Mutational analysis of a helical minibinder against prefoldin subunit 1

The target was prefoldin subunit 1 from a fungus of the leotiomyceta, part of a chaperone that helps newly made proteins fold. The site lay along its N-terminal and C-terminal helices and their adjoining tails, and the binder was a 71-residue protein with two helices. Structures and outcomes alike were computed, so every effect on binding should be read as a prediction.

Target sequence: MAIPNAALQKLLEEVETQAVISQQKITQTQAELNAKRRDARLNHLTSNELKSLSKDTNVYEGVGKMFVAVPVSTLNKRLESESNTLNKEIAEWEKKLHYQETTFKNSRQHIEKILQTGSRP

Starting binder sequence: SGMSLEDLILMLRSLIFELIVLLRQLIREVNENSGDEEKVRKIFKKYAKKAKKIMDKIAEVQEEISRKESQ

Here is the predicted structure of the unmutated complex.
């Protein structure tokens, strides 16, 4: 009884591929989530600063090398829309942390079969 | 609630890495003992126990990830 070394090596390569894919997804998702969470915090802080101002008060917003007057009511509406978009994007990225379910499940079953076969007399 | 989806995927990655290390050790020990059929069989039996523990944990983490995604 002998399990071919090539079969064991191929199984190892399958698992290593899953680890690389999982690490790439974790790194990308954490970076994106951290950036979006930071933007959401800034958005919340900006919204709190604007609460003390009249809705008709103008504030100046940088646009390139110049500043443009924007009423607080317009800015609040945009901040609310941006917050909703950020929350949706955060939820979507959390779903994109979706694990490699089908491929690794098959690899896991294949590992058990090979190890059981190799351990038999 | 419990662990975040990010934490679960980090745990899954860590468990997969443990499995890789285990499989590399299995291959090394099998190669070092080629020709001794009984010792190779015992090596497979030892590693099967260790691999099952890791794979059971992986299954639990994958199931928890699936539950969070269905919400």
């Amino acid at each position: 009884m002998a399990i071919p070394n090539a079969a064991l090596q191929k199984l190892l390569e399958e698992v290593e591929t899953q680890a690389v894919i999982s690490q790439q997804k974790i790194t990308q998702t954490q970076a994106e989530l951290n950036a979006k969470r930071r933007d959401a915090r800034l958005n919340h802080l900006t919204s709190n600063e604007l609460k003390s101002l009249s809705k008709d008060t103008n504030v100046y917003e940088g646009v390139g090398k110049m500043f443009v007057a924007v009423p607080v009511s317009t800015l609040n509406k945009r901040l609310e829309s941006e917050s909703n978009t950020l929350n949706k994007e955060i939820a979507e990225w959390e779903k994109k942390l979706h694990y490699q379910e089908t491929t690794f499940k098959n690899s896991r079953q294949h590992i058990e079969k090979i190890l059981q076969t190799g351990s038999r007399p | 609630s419990g662990m975040s989806l990010e934490d679960l995927i980090l745990m899954l990655r860590s468990l997969i890495f443990e499995l890789i290390v285990l499989l590399r050790q299995l291959i090394r020990e099998v190669n070092e003992n080629s020709g001794d059929e009984e010792k190779v069989r015992k090596i497979f039996k030892k590693y099967a126990k260790k691999a099952k523990k890791i794979m059971d944990k992986i299954a639990e983490v994958q199931e928890e990830i699936s539950r969070k995604e269905s919400q």

Mutations always refer to the binder, and each variant was built on and compared with the working design, the best found up to that point.

The first variant combined L19→E and L23→E in helix 1 with Q62→M in helix 2, and predicted binding was reduced. Both leucines had rested against target I111, and Q62 had hydrogen-bonded to target R108. No reliable binding arrangement emerged, possibly because two charges had been placed against a hydrophobic surface. The starting design was kept.

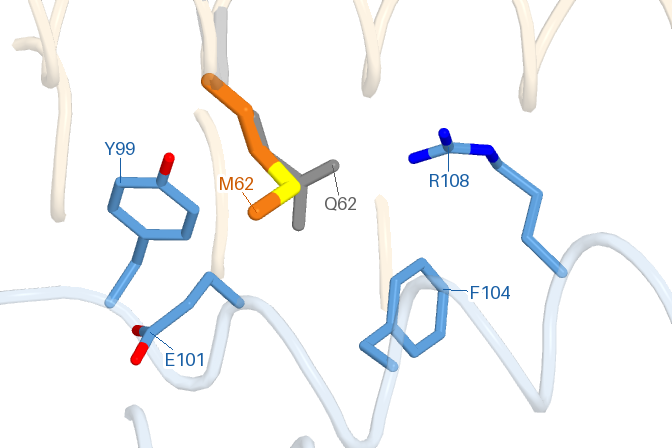
Q62→M near target E101, F104 and R108, with the variant laid onto the earlier design's pose; in close-ups the old side chain is gray, the new one orange and the target's residues blue. These views use one predicted model apiece and draw its polar contacts as dashes; only those that persist from model to model count as bonds in the text.

With Q62→L and E69→M, both in helix 2, predicted binding was much stronger. L62 traded the hydrogen bond to target R108 for packing against E101 and F104. M69 left target H98 to lie against Q30, L33 and L97, with a backbone hydrogen bond to R37. The binder shifted, losing its E6 salt bridge to target R37 while its A48 reached target L115. Nonpolar side chains plausibly suited this stretch between the target helices, although neither mutation was tested alone. This became the working design.

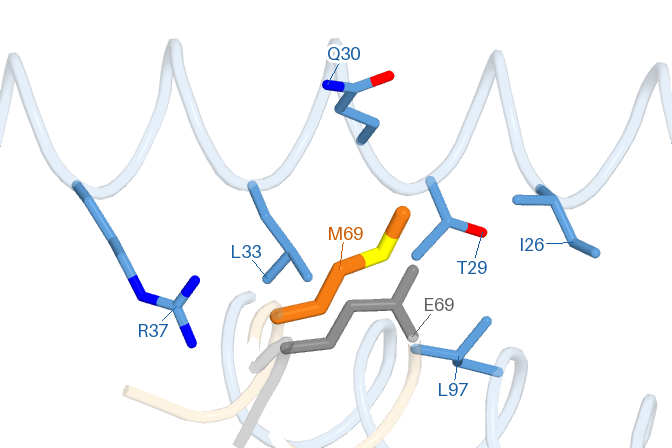
E69→M near target Q30, L33, R37 and L97, with the old binder laid onto the new pose.

K45→R, E63→K and S66→R, all in helix 2, left predicted binding essentially unchanged. R45 hydrogen-bonded to the backbone of target S119, and position 63 remained at the fringe of target E101. R66 turned serine's hydrogen bond with E101 into a salt bridge and also reached target H98. These added contacts brought no net gain, and the variant was set aside.

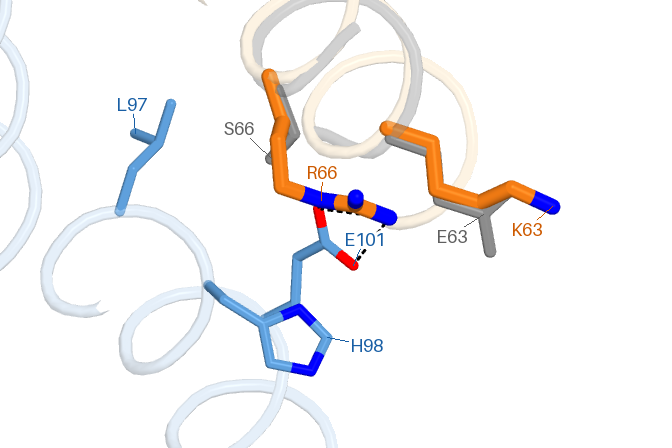
S66→R and E63→K beside target L97, H98 and E101.

Combining L5→A, near the start of helix 1, with E63→K and S66→R improved predicted binding. The alanine largely withdrew from target Q30, which binder I9 now contacted. R66 again paired with target E101 and this time also hydrogen-bonded to H98. Comparison with the preceding variant suggested that either shortening residue 5 helped or K45→R had masked a benefit. All three mutations were carried forward.

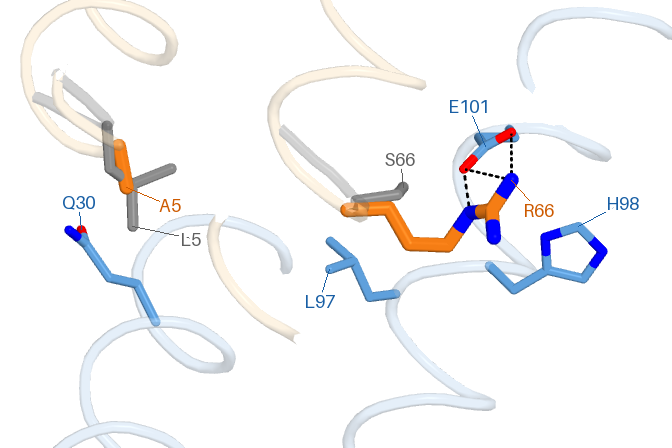
S66→R and L5→A with target Q30, L97, H98 and E101.

The variant carrying L12→E, K45→N and L62→H came out behind in the prediction. Binder positions 12 and 45 were marginal to the interface before and after. H62 kept target E101 but lost F104, as did binder M55, so poorer coverage of that aromatic ring may have contributed.

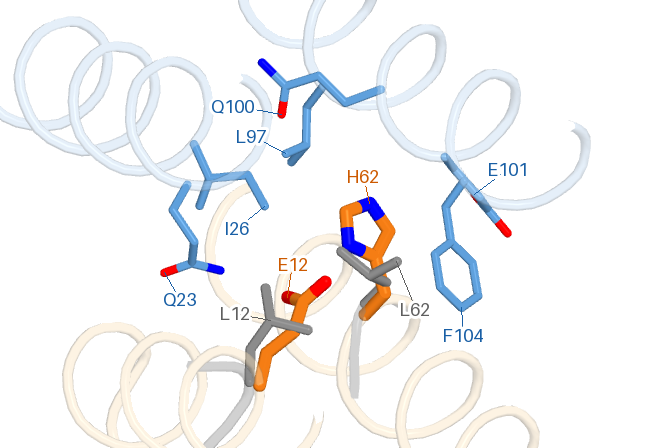
L62→H and L12→E with target Q23, I26, E101 and F104.

A5→S, R13→L and Y47→L were strongly disfavored by the calculation, which yielded no dependable complex. Binder R13 had lain against target Q23, while A5 and Y47 had only grazed target Q30 and L115, respectively. Such modest contacts did not explain so large an effect.

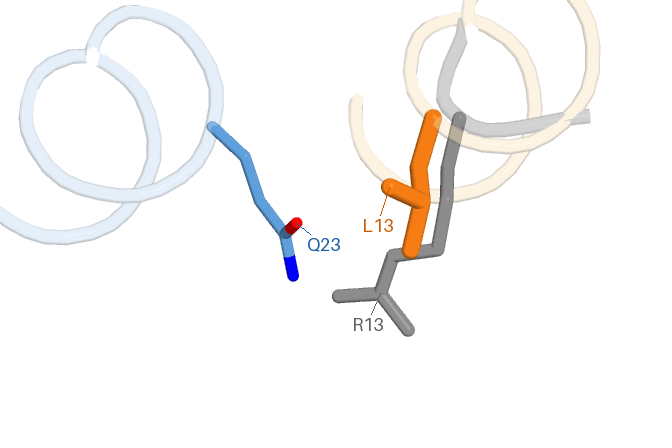
R13→L beside target Q23.

Predicted binding was weaker with R13→G, K52→R and L62→Y. Glycine gave up most of the contact with target Q23 and may have loosened helix 1, while R52 made little contact with target R108. Y62 added target L97 and Q100 to leucine's partners, but binder R66 lost L97 and binder M69 lost target Q30. The larger ring may have displaced its neighbors.

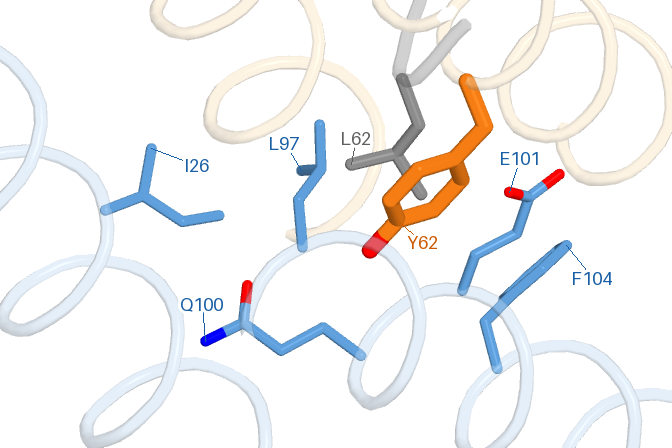
L62→Y among target L97, Q100, E101 and F104.

Pairing R13→K with L62→F also reduced predicted binding. K13 stayed against target Q23 and added a hydrogen bond to T27, and F62 extended to target I26 and Q100. However, binder R66 no longer packed against target L97 or E101. As with tyrosine, an aromatic ring at 62 seemed to gain contacts at the expense of R66. The working design still stood.

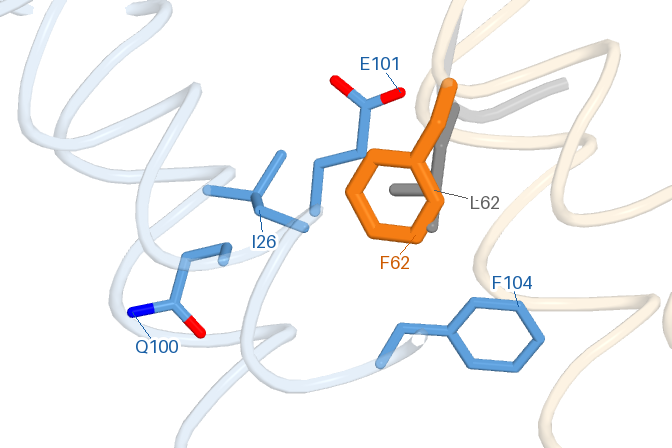
L62→F among target I26, Q100, E101 and F104.

E6→I, I9→Q and M55→Y came out far behind in the prediction. I6 lost glutamate's hydrogen bond to target Q30, and Q9 bonded to Q30 but released I26. In helix 2, M55 had spanned target F104, R108, I111 and E112, whereas tyrosine retained only R108 and I111. Binder R66 also lost packing. Flexible methionine may have fitted this surface better than a rigid ring.

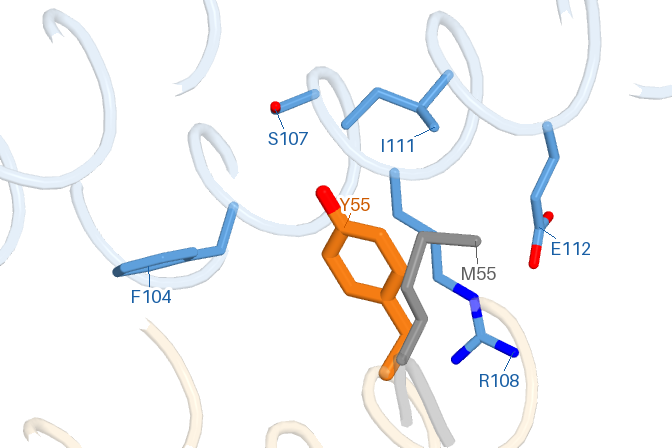
M55→Y facing target F104, R108, I111 and E112.

A5→V, L19→W and F44→Q made predicted binding much weaker, and the binder could not be placed with confidence. A5 and L19 had made little target contact, but F44, in helix 2, had gathered target I3, L8, L115, G118 and S119 around its ring. A polar glutamine probably served this largely nonpolar patch poorly, and a bulky tryptophan at 19 may have added strain.

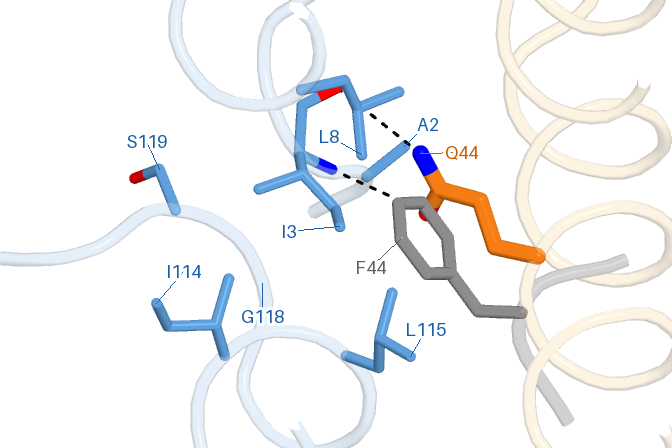
F44→Q amid target I3, L8, L115, G118 and S119.

Predicted binding was greatly reduced by I9→Q, I20→H and R41→N. Q9 kept target I26 and hydrogen-bonded to T27 and Q30, and H20 touched target L12 as well as E16. The shorter N41 held target S119 but lost R120 and P121, and the salt bridge from binder R24 to target E16 disappeared. The new hydrogen bonds apparently did not make up for these losses.

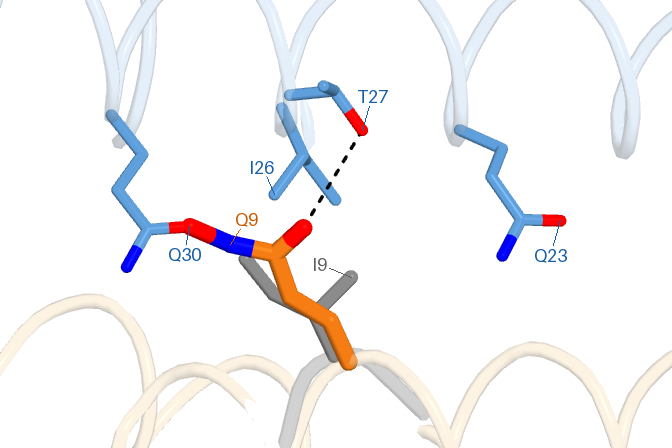
I9→Q beside target Q23, I26, T27 and Q30.

The calculation strongly disfavored I9→M with I20→N, both in helix 1. M9 retained target I26 but not Q30, while N20 added a hydrogen bond to target E16. Elsewhere, hydrogen bonds from binder N31 to target N5 and from binder M55 to target R108 were lost. One or both branched isoleucines may have helped to seat the binder along its length.

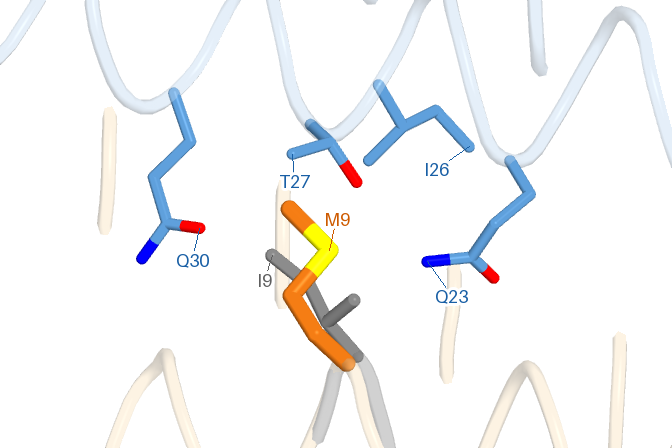
I9→M near target I26 and Q30.

E6→K, L19→M and L26→H, all in helix 1, fell far behind in the prediction and gave no trustworthy pose. E6 had hydrogen-bonded to target Q30, L19 had skimmed target I111, and L26 had skimmed target L8 and L115. The two leucines may have mattered more for the binder's own helix packing, though the contacts could not establish this.

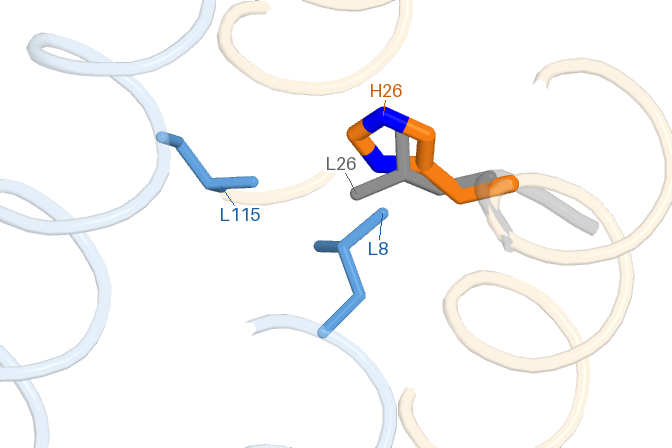
L26→H near target L8 and L115.

With L12→N, I16→W and L23→I, also in helix 1, predicted binding was improved. Binder residue 12, formerly just brushing target I26, now hydrogen-bonded to S22 and Q23. Where I16 had contacted only target A19, tryptophan covered V15, Q18, A19, S22 and F104 and hydrogen-bonded to S22. Binder I23 added target L12 to its contact with V15. The small target residues A19 and S22 plausibly left room for a broad ring bridging both target helices, but credit could not be divided among the mutations. This variant became the working design.

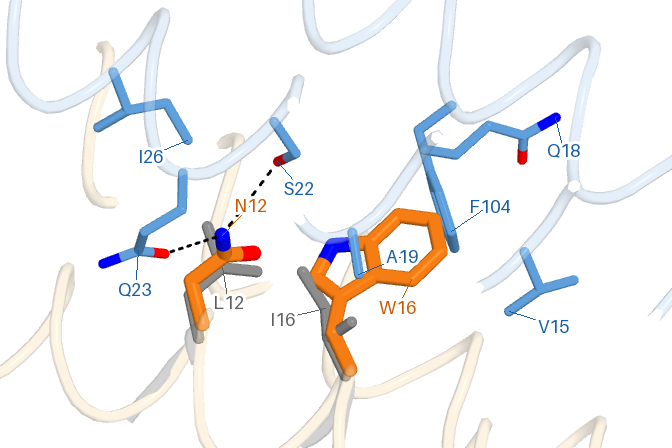
I16→W and L12→N with target V15, Q18, A19, S22, Q23 and F104.

Predicted binding was about the same after I9→V, R13→N and R66→Y. V9 kept target I26 but lost Q30, and N13 stayed against target Q23, although binder residues 9, 12 and 13 all lost hydrogen bonds to it. Y66 lay against target L97 and H98 without the salt bridge to E101, which suggested that this ion pair was dispensable. The mutations were not retained.

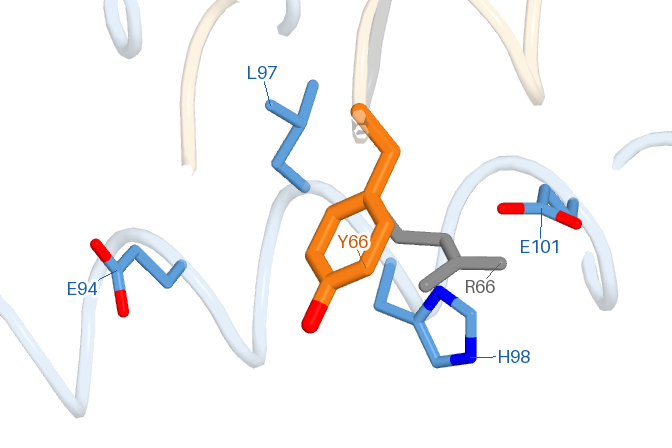
R66→Y near target L97, H98 and E101.

G2→N, I20→V and A48→R neither improved nor reduced predicted binding appreciably. Position 2, in the binder's N-terminal tail, stayed clear of the target. V20 touched target V15 as well as E16, preserving isoleucine's branched, nonpolar character. R48 kept target L115, reached Q116 and formed a salt bridge with E112, which solvent exposure may have made of little value. The working design was kept.

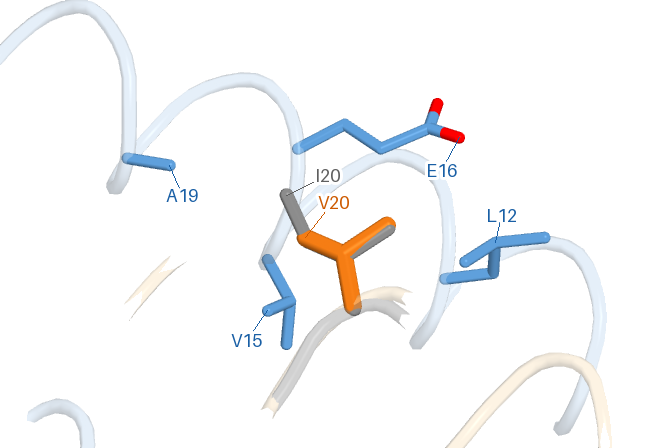
I20→V beside target V15 and E16.

A51→V, K63→E and Q71→L came out level in the prediction and were not adopted. V51, in helix 2, made fuller contact with target L115, while binder M55 lost its backbone hydrogen bond to target R108. Positions 63 and 71 remained only loosely associated with target E101 and R37, consistent with the charge at 63 mattering little.

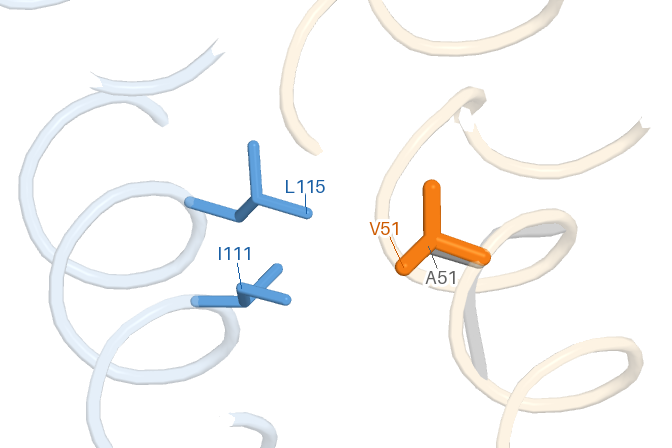
A51→V near target I111 and L115.

E6→K, R13→F and K52→S left predicted binding effectively unchanged. S52 replaced a positive charge close to target R108 with hydrogen bonds to it. However, K6 lost the hydrogen bond to target Q30, and although F13 still lay against target Q23, binder residues 9, 12 and 13 no longer bonded to it. Gains and losses may have canceled, and the working design remained.

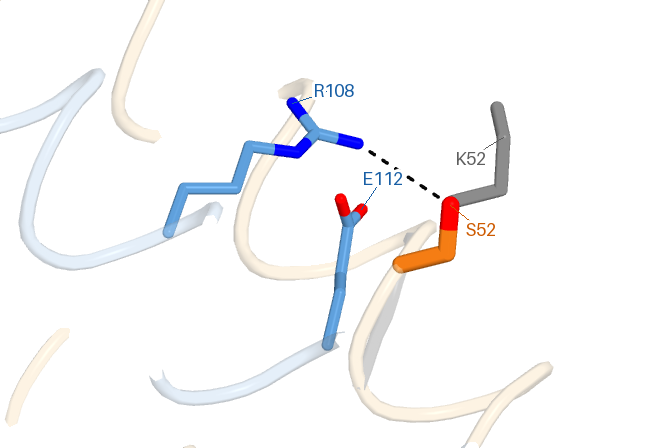
K52→S beside target R108 and E112.

The best design overall carried L5→A, L12→N, I16→W, L23→I, Q62→L, E63→K, S66→R and E69→M. Its predicted binding was much stronger than that of the starting design, and its interface was modeled with confidence.

Final binder sequence: SGMSAEDLILMNRSLWFELIVLIRQLIREVNENSGDEEKVRKIFKKYAKKAKKIMDKIAEVLKEIRRKMSQ

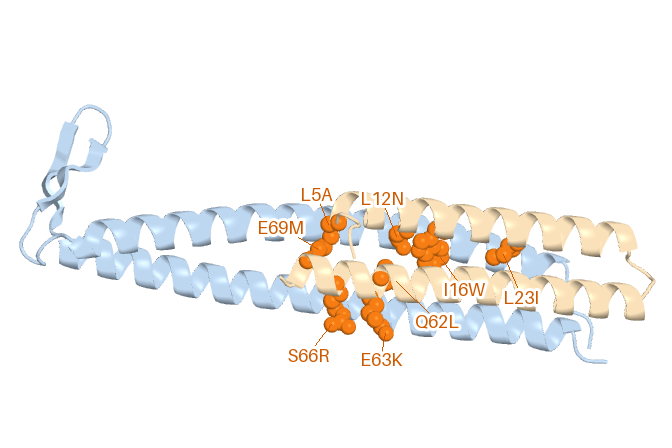
The whole final complex, with the target pale blue, the binder pale orange and side chains that differ from the start as orange spheres.

Because mutations were made in groups, preferences at single positions remained inferences. The predictions favored a largely nonpolar face covering both target helices. On binder helix 2, this meant an aromatic F44 against target I3, L8 and L115, a flexible M55 across F104, R108 and I111, a compact L62 on F104, and M69 against Q30 and L97. On helix 1, they favored a broad W16 over target A19 and F104, and branched aliphatic residues at 9, 20 and 23, facing target I26, E16 and V15, respectively. Polar contacts flanked this face, from binder N12 to target S22 and Q23, R24 to E16, and R41 to the target's C-terminal tail.

The predictions argued against rings at binder positions 55 and 62, glutamine at 44, glutamine or methionine at 9, polar residues at 20, and replacing L19, all of which appeared only in variants that fell behind. Extra salt bridges at the rim brought no clear predicted gain, and the calculation generally favored close nonpolar fit that left neighboring contacts intact.